Target, a PepSY domain-containing protein from Actinomycetes: MFGRRAWEPAIATILLVHIKRVSSDGLTPTREWSADVTRADGSVRRAKIDEPRWVTDFWPPDAGAVVKVEVDPRTGAVRFDVKNDPQLSLRGQEKLRAEQFKRSLDD

Starting antibody Fv: VH: QVELVQSGAEVKKPGESLKISCKGSGYQFTDYAIGWVRQAPGKGLEWMGEIQLSYSKIEYSPSFQGQVTISADKSISTAYLQWSSLKASDTAMYYCARDDRKSPYLEYWGQGTLVTVSS VL: DIALTQPASVSGSPGQSITISCTGTSSDFGDDDYVSWYQQHPGKAPKLMIYEFTKRASGVSNRFSGSKSGNTASLTISGLQAEDEADYYCSSYVDNDEYWVFGGGTKLTVL

Predicted structure:
Amino acid sequence: MFGRRAWEPAIATILLVHIKRVSSDGLTPTREWSADVTRADGSVRRAKIDEPRWVTDFWPPDAGAVVKVEVDPRTGAVRFDVKNDPQLSLRGQEKLRAEQFKRSLDD
Amino acid sequence: QVELVQSGAEVKKPGESLKISCKGSGYQFTDYAIGWVRQAPGKGLEWMGEIQLSYSKIEYSPSFQGQVTISADKSISTAYLQWSSLKASDTAMYYCARDDRKSPYLEYWGQGTLVTVSS
Amino acid sequence: DIALTQPASVSGSPGQSITISCTGTSSDFGDDDYVSWYQQHPGKAPKLMIYEFTKRASGVSNRFSGSKSGNTASLTISGLQAEDEADYYCSSYVDNDEYWVFGGGTKLTVL
């Protein structure tokens, strides 16, 4: 019961993004997501996903995005897998956009 | 300037309830988390849990799950730590600290609340 | 559980350098988690000294430095002074377990 969390990889299809509030300076929204989460056995469950604890390198996914998540099988909690999905990372998005631009110049 | 001001020292008996407070000022209280740290006499620091005010989300250390209740009143920029039934082993200094959403460190600490539970 | 292991005590003479270690007990520590260091004098609240392994907090002397190697973070205090005598704690927000952990603390004695 007090062992380390054993996060299982899964895939989330983002259905909706809800903005709960915005910071006092108007620049930082607080978000929640609803998603269909597909686990390794193929089962699908709708879940809410909260903003990651650290927002500095997080790129918030839009509705329709298919992204990596992790599921705690003990509690059913779901979190974004920012480390392993470049779509979810600010630095990862910068790399993806640079590669897309570079390829657009190739003939 | 950021300040965290805690309620005064408490002397209690085993079995009594207690609620101690931590008031934040000098910043937007709901943009951050408030964590609670215990230090038993002559012992080290132990993280107890936190409340993320932006989400009203509470996380507990496994060691303190079910032992205490963390809460807040956003209207007065105050976080709370409470016990329903104190034990002598709850005798400790209790600190609150502001947890920064953007960087993983605890820069701002309250002055501490000494809780003494005489057996 | 994740544990941050520190020596119980270290000592040094004025003017010397000392190093306090903080070692994670999981192979994930140090790659995915940041370490901060806190100084605590008797009867006082902890004071942040180092964050994100190596960065000094505002107003902290450059005699204090932090480093990381593998699963071990280190706090080095150069030019040791009597006022450096205190307890020192490392801490990390452990991403996998989603909570803060403190090391057991190290008592620094200046002889």

The target site is rich in arginine. Arg4, Arg5 and Arg79 face the light chain, Asp50 and Glu51 face the heavy chain, and both chains meet Arg53 and Trp54. Numbering is sequential along each chain. All structures and outcomes here are computed, not measured.

## Variant 1: light-chain Asn96

Light-chain Asn96, in CDR-L3, rests against target Arg4 and hydrogen-bonds with Arg5 and Trp7. Would aspartate in its place strengthen binding?

Prediction: No, it would weaken greatly. No reliable pose emerges. Aspartate probably fails because it cannot donate asparagine's hydrogen bond to the target Arg5 backbone.

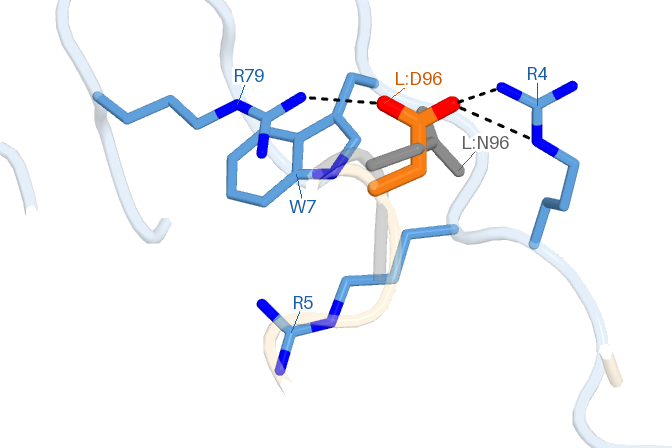
Aspartate (orange) in place of light-chain Asn96 (gray), with target Arg4, Arg5, Trp7 and Arg79 (blue). Here and below, any dashes link polar atoms that lie close in one sampled model; the description keeps to bonds found in a majority of the models.

## Variant 2: heavy-chain Lys57

Heavy-chain Lys57, in CDR-H2, forms a salt bridge with target Asp50. Does histidine in its place make a better or worse binder?

Prediction: A far worse binder. The complex cannot be modelled confidently. Shorter and mostly uncharged, histidine is unlikely to keep the bridge.

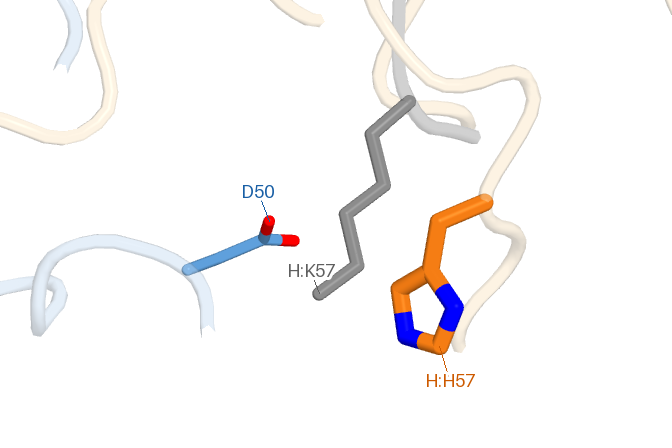
Histidine in place of heavy-chain Lys57, with target Asp50.

## Variant 3: heavy-chain Glu50 and Pro104

Heavy-chain Glu50 (CDR-H2) pairs with target Arg53, and heavy-chain Pro104 (CDR-H3) lies against target Trp54. How does binding shift with glutamine in place of Glu50 and alanine in place of Pro104?

Prediction: Sharply downward. No dependable pose is found. Lost charge, reduced packing or both could be responsible.

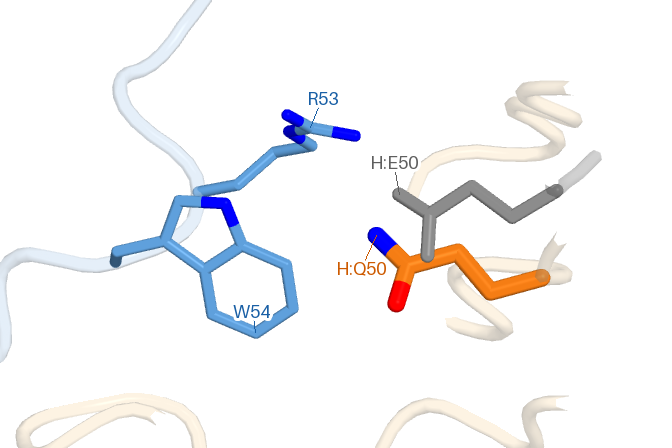
Glutamine in place of heavy-chain Glu50, with target Arg53 and Trp54.

## Variant 4: heavy-chain Glu50

How does aspartate in place of heavy-chain Glu50, a salt-bridge partner of target Arg53, affect the bound state?

Prediction: It is stabilised, and this becomes the current lead. The bridge survives, heavy-chain Gln52 and Asp99 settle against target Arg53 and Trp54 respectively, and heavy-chain Lys102 adds a backbone bond to target Thr56. Some contacts with target Arg4 and Ser24 lapse. The shorter acid may draw neighbouring loops closer.

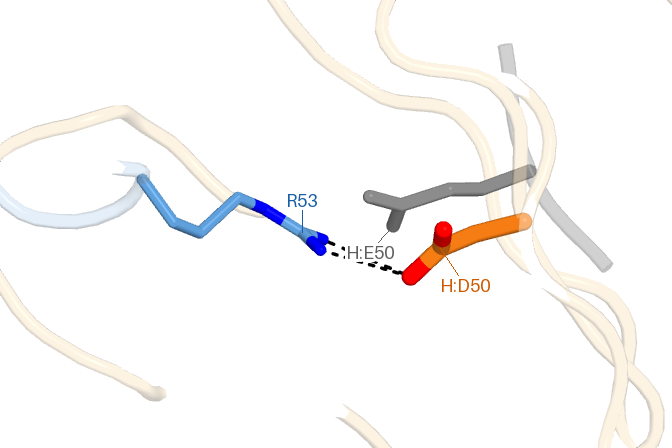
Aspartate in place of heavy-chain Glu50, with target Arg53.

## Variant 5: light-chain Asp95 and Asn96

In CDR-L3, Asp95 holds target Arg79 by a salt bridge and a backbone hydrogen bond, while Asn96 bonds with target Arg5 and Trp7. Would asparagine in place of Asp95 and proline in place of Asn96 strengthen binding?

Prediction: No, it would weaken greatly. The pose shifts: light-chain Pro96 takes over contact with target Arg79, the new asparagine makes little contact, and CDR-H3 loses bonds to target Glu51, Val55 and Thr56. The missing charge or proline's inability to donate hydrogen bonds could be the cause.

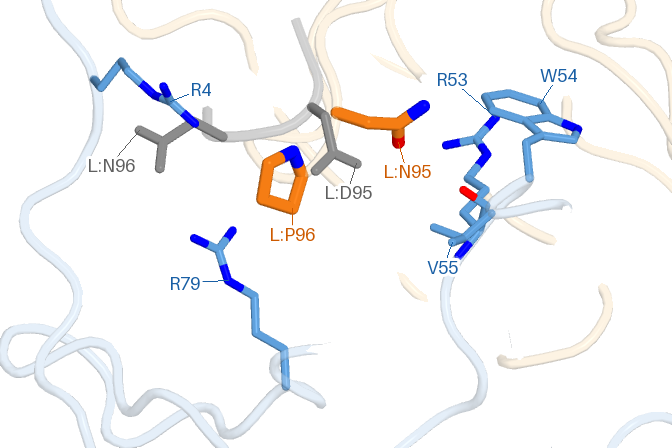
Asparagine and proline in place of light-chain Asp95 and Asn96, with target Arg4, Arg53, Trp54 and Arg79, the old binder overlaid on the new pose.

## Variant 6: heavy-chain Ser54

Heavy-chain Ser54, in CDR-H2, only grazes target Lys20 and Thr30. Does glycine in its place make a better or worse binder?

Prediction: Neither; it stays comparable, and the current lead stands. Glycine grazes the same residues, suggesting that the serine hydroxyl contributes little.

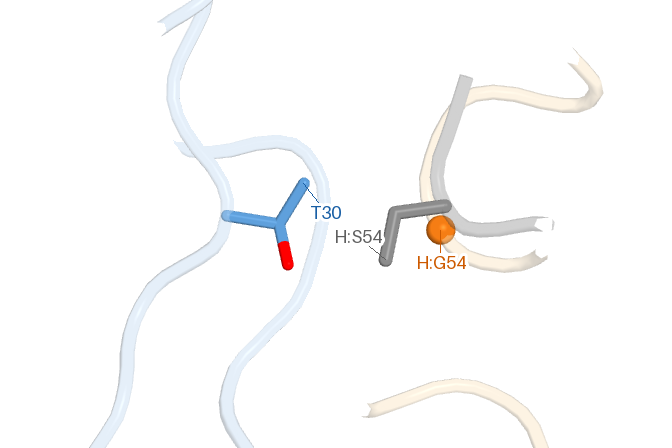
Glycine in place of heavy-chain Ser54, with target Thr30.

## Variant 7: heavy-chain Arg101

Heavy-chain Arg101, in CDR-H3, pairs with target Glu51 and bonds to the backbones of Pro29 and Val55. How does binding shift with tyrosine in its place?

Prediction: Downward. Tyrosine instead touches and hydrogen-bonds to target Thr28, and heavy-chain Lys57 loses its bridge to target Asp50. A neutral ring seems a poor partner for this acidic patch.

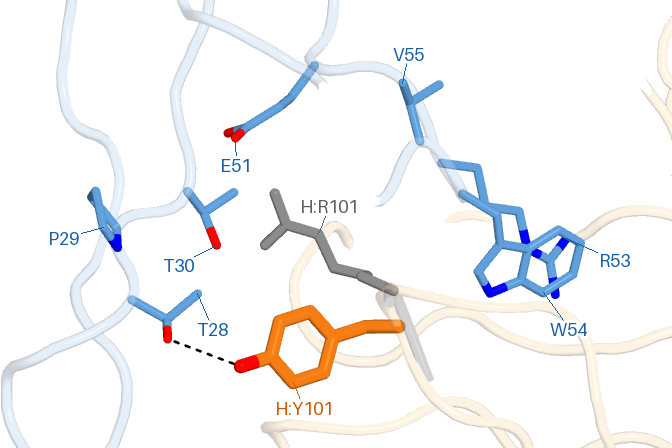
Tyrosine in place of heavy-chain Arg101, with target Thr28, Pro29, Glu51 and Val55.

## Variant 8: heavy-chain Ser54

What happens to the bound state with tyrosine in place of heavy-chain Ser54, which lightly brushes target Lys20 and Thr30?

Prediction: It is stabilised, and tyrosine joins heavy-chain Asp50 in the current lead. The ring only skims target Arg21, Thr30 and Arg53. However, heavy-chain Thr30 gains a bond to target Arg21, and heavy-chain Gln28 and Asp31 engage target Ser24. Although a bridge to target Arg5 and a bond to Arg53 disappear, better seating of CDR-H1 may outweigh them.

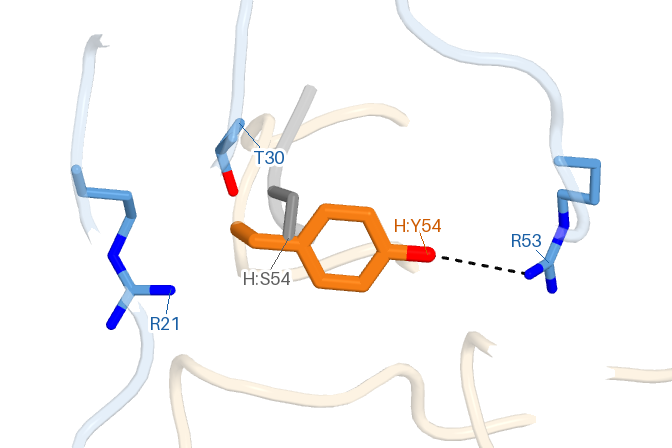
Tyrosine in place of heavy-chain Ser54, with target Arg21, Thr30 and Arg53.

## Variant 9: heavy-chain Asp50 and light-chain Tyr99

Heavy-chain Asp50 pairs with target Arg53, and light-chain Tyr99 (CDR-L3) leans on target Phe2. Would glutamate in place of Asp50 and isoleucine in place of Tyr99 strengthen binding?

Prediction: Yes, and both enter the current lead. Glutamate keeps the bridge, while isoleucine makes no lasting target contact. Heavy-chain Ser103 gains a bond to target Thr56, and light-chain Ile2 meets target Arg4. Aspartate was favoured earlier, which hints that isoleucine helps indirectly, but this variant cannot separate the two substitutions.

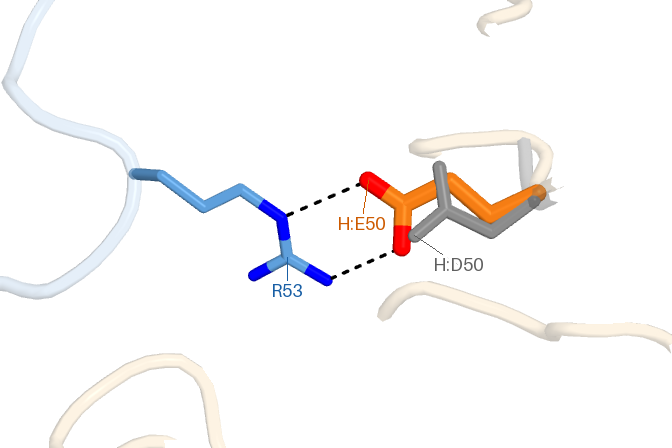
Glutamate in place of heavy-chain Asp50, with target Arg53.

## Variant 10: light-chain Glu98

Light-chain Glu98, in CDR-L3, forms salt bridges with target Arg5 and Arg79 and rests on Trp7. Does valine in its place make a better or worse binder?

Prediction: A far worse binder. There is no trustworthy pose, plausibly because a nonpolar side chain can pair with neither arginine.

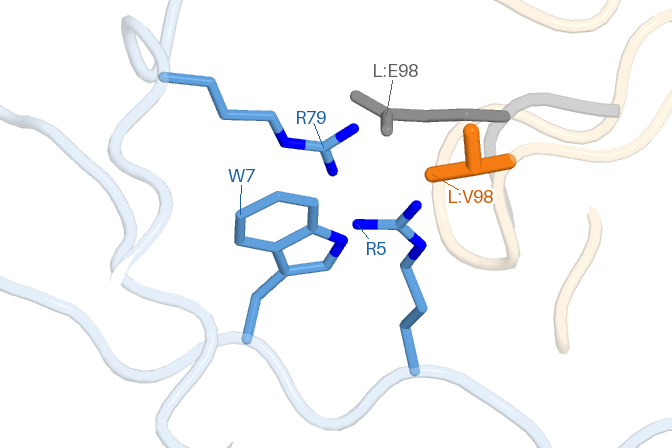
Valine in place of light-chain Glu98, overlaid on the earlier pose, with target Arg5, Trp7 and Arg79.

## Variant 11: heavy-chain Tyr54

Heavy-chain Tyr54 makes glancing contact with target Arg21, Thr30 and Arg53. How does binding shift with leucine in its place?

Prediction: Steeply downward. Leucine nestles against target Arg21 and Thr30, and its backbone bonds to Lys20, but CDR-H1 loses contacts with target Ser23 and Ser24. This position may matter more for its effect on that loop than for its own packing.

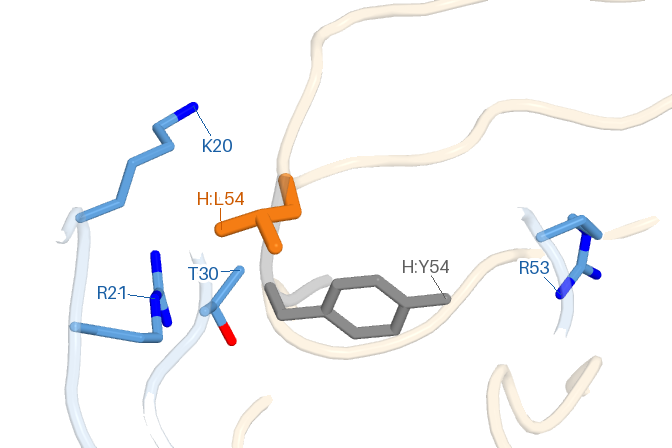
Leucine in place of heavy-chain Tyr54, with target Lys20, Arg21, Thr30 and Arg53.

## Variant 12: light-chain Trp100

Light-chain Trp100, in CDR-L3, sits against target Trp54. How does methionine in its place affect the bound state?

Prediction: It is destabilised. Methionine finds no consistent contact and, despite gains at target Arg53 and Arg5, CDR-H3 loses backbone bonds to target Val55 and Thr56. The broad ring probably helps keep this stretch aligned.

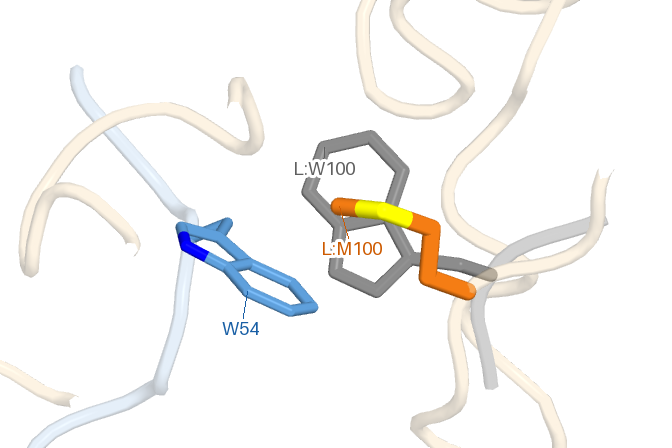
Methionine in place of light-chain Trp100, with target Trp54.

## Variant 13: light-chain Glu98

Would aspartate in place of light-chain Glu98, which reaches target Arg5, Trp7 and Arg79, strengthen binding?

Prediction: No, it would weaken. Aspartate keeps only the bridge to target Arg5. The loss is milder than with valine, suggesting that both charge and reach count.

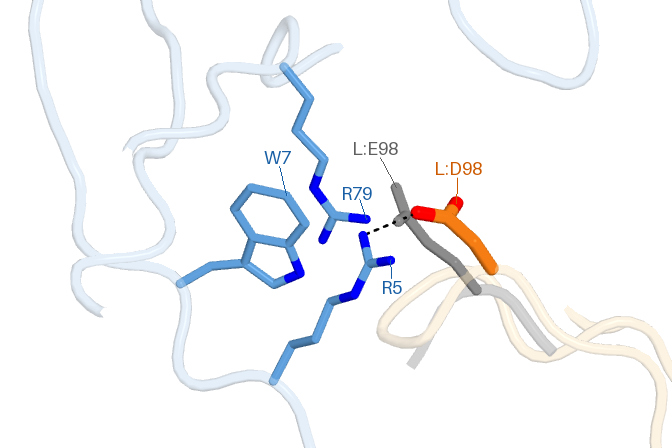
Aspartate in place of light-chain Glu98, with target Arg5, Trp7 and Arg79.

## Variant 14: heavy-chain Ala33

Heavy-chain Ala33, in CDR-H1, scarcely reaches target Arg53. Does aspartate in its place make a better or worse binder?

Prediction: A worse binder. Aspartate forms a salt bridge with target Arg53 and heavy-chain Tyr54 gains contacts, but heavy-chain Thr30 loses a bond to target Arg21, and heavy-chain Tyr55 loses contacts with target Arg31 and Asp50. With heavy-chain Glu50 and Asp99 already pairing with Arg53, another acid may disturb more than it adds.

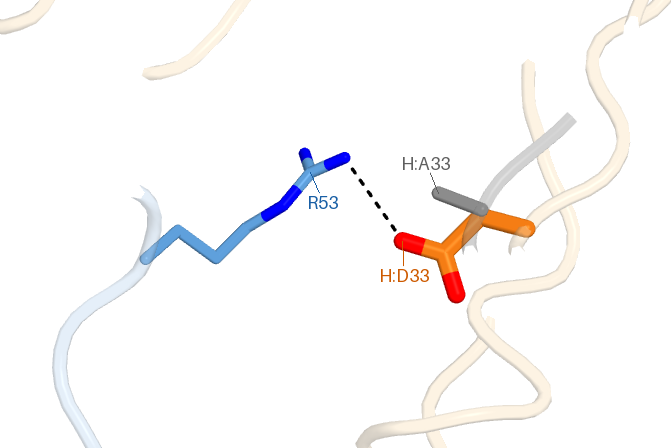
Aspartate in place of heavy-chain Ala33, with target Arg53.

## Variant 15: heavy-chain Arg101

In the current lead, heavy-chain Arg101 pairs with target Glu51 and bonds to target Thr30 and Val55. How does binding shift with tyrosine in its place on this background?

Prediction: Far downward. Tyrosine merely brushes target Glu51 through Trp54, and neighbouring heavy-chain Lys102 loses its bonds to target Thr56. Arginine's salt bridge likely helps anchor CDR-H3.

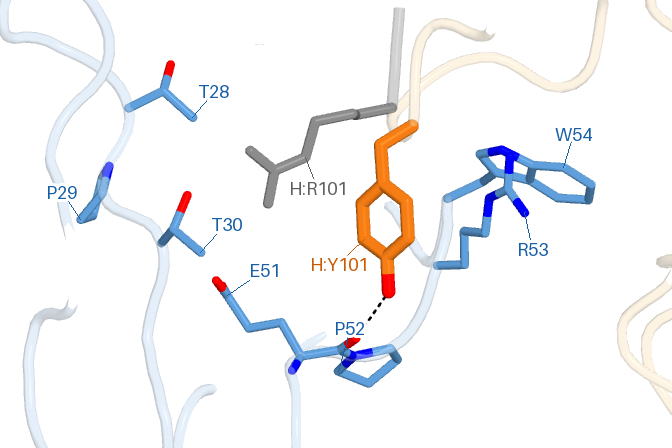
Tyrosine in place of heavy-chain Arg101, with target Thr30, Glu51, Pro52, Arg53 and Trp54.

## Variant 16: light-chain Trp100

What does phenylalanine in place of light-chain Trp100, a packing partner of target Trp54, do to the bound state?

Prediction: It destabilises it. The smaller ring hardly reaches target Trp54. CDR-H3 trades backbone bonds with target Val55 and Thr56 for ones with Arg53, and heavy-chain Arg101 approaches the like charge of target Arg21. As with methionine, tryptophan's size appears to be missed.

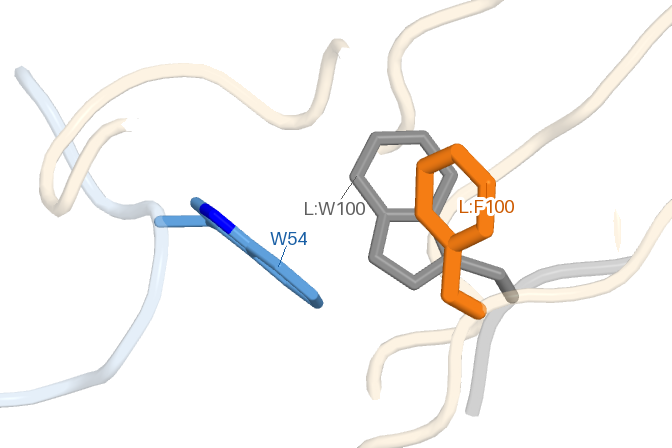
Phenylalanine in place of light-chain Trp100, with target Trp54.

## What the target wants

The best design is variant 9: VH: QVELVQSGAEVKKPGESLKISCKGSGYQFTDYAIGWVRQAPGKGLEWMGEIQLYYSKIEYSPSFQGQVTISADKSISTAYLQWSSLKASDTAMYYCARDDRKSPYLEYWGQGTLVTVSS VL: DIALTQPASVSGSPGQSITISCTGTSSDFGDDDYVSWYQQHPGKAPKLMIYEFTKRASGVSNRFSGSKSGNTASLTISGLQAEDEADYYCSSYVDNDEIWVFGGGTKLTVL

It carries tyrosine in place of heavy-chain Ser54 and isoleucine in place of light-chain Tyr99, with heavy-chain position 50 back at glutamate. It is predicted to bind far better than the start, with moderate confidence in the modelled interface.

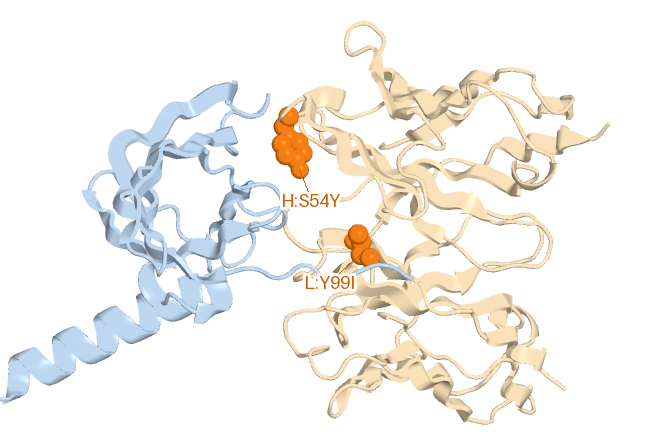
The final complex, target pale blue and binder pale orange, with side chains that differ from the start as orange spheres.

The predictions favour matched charges at particular positions. Target Arg5 and Arg79 suit the full reach of light-chain Glu98, and target Arg53 suits an acid at heavy-chain 50. Target Asp50 and Glu51 call for heavy-chain Lys57 and Arg101.

They also favour a hydrogen-bond donor at light-chain Asn96, probably with Asp95 beside it, and a large ring at light-chain Trp100 against target Trp54. Heavy-chain Tyr54, and possibly light-chain Ile99, seem to help indirectly.

They disfavour neutralising the charge pairs, shrinking light-chain Glu98 or Trp100, and placing aspartate at heavy-chain 33 or leucine at heavy-chain 54. A new local contact is not expected to pay if it loosens the hold of CDR-H1 around target Arg21 and Ser24, or of CDR-H3 on target Val55 and Thr56.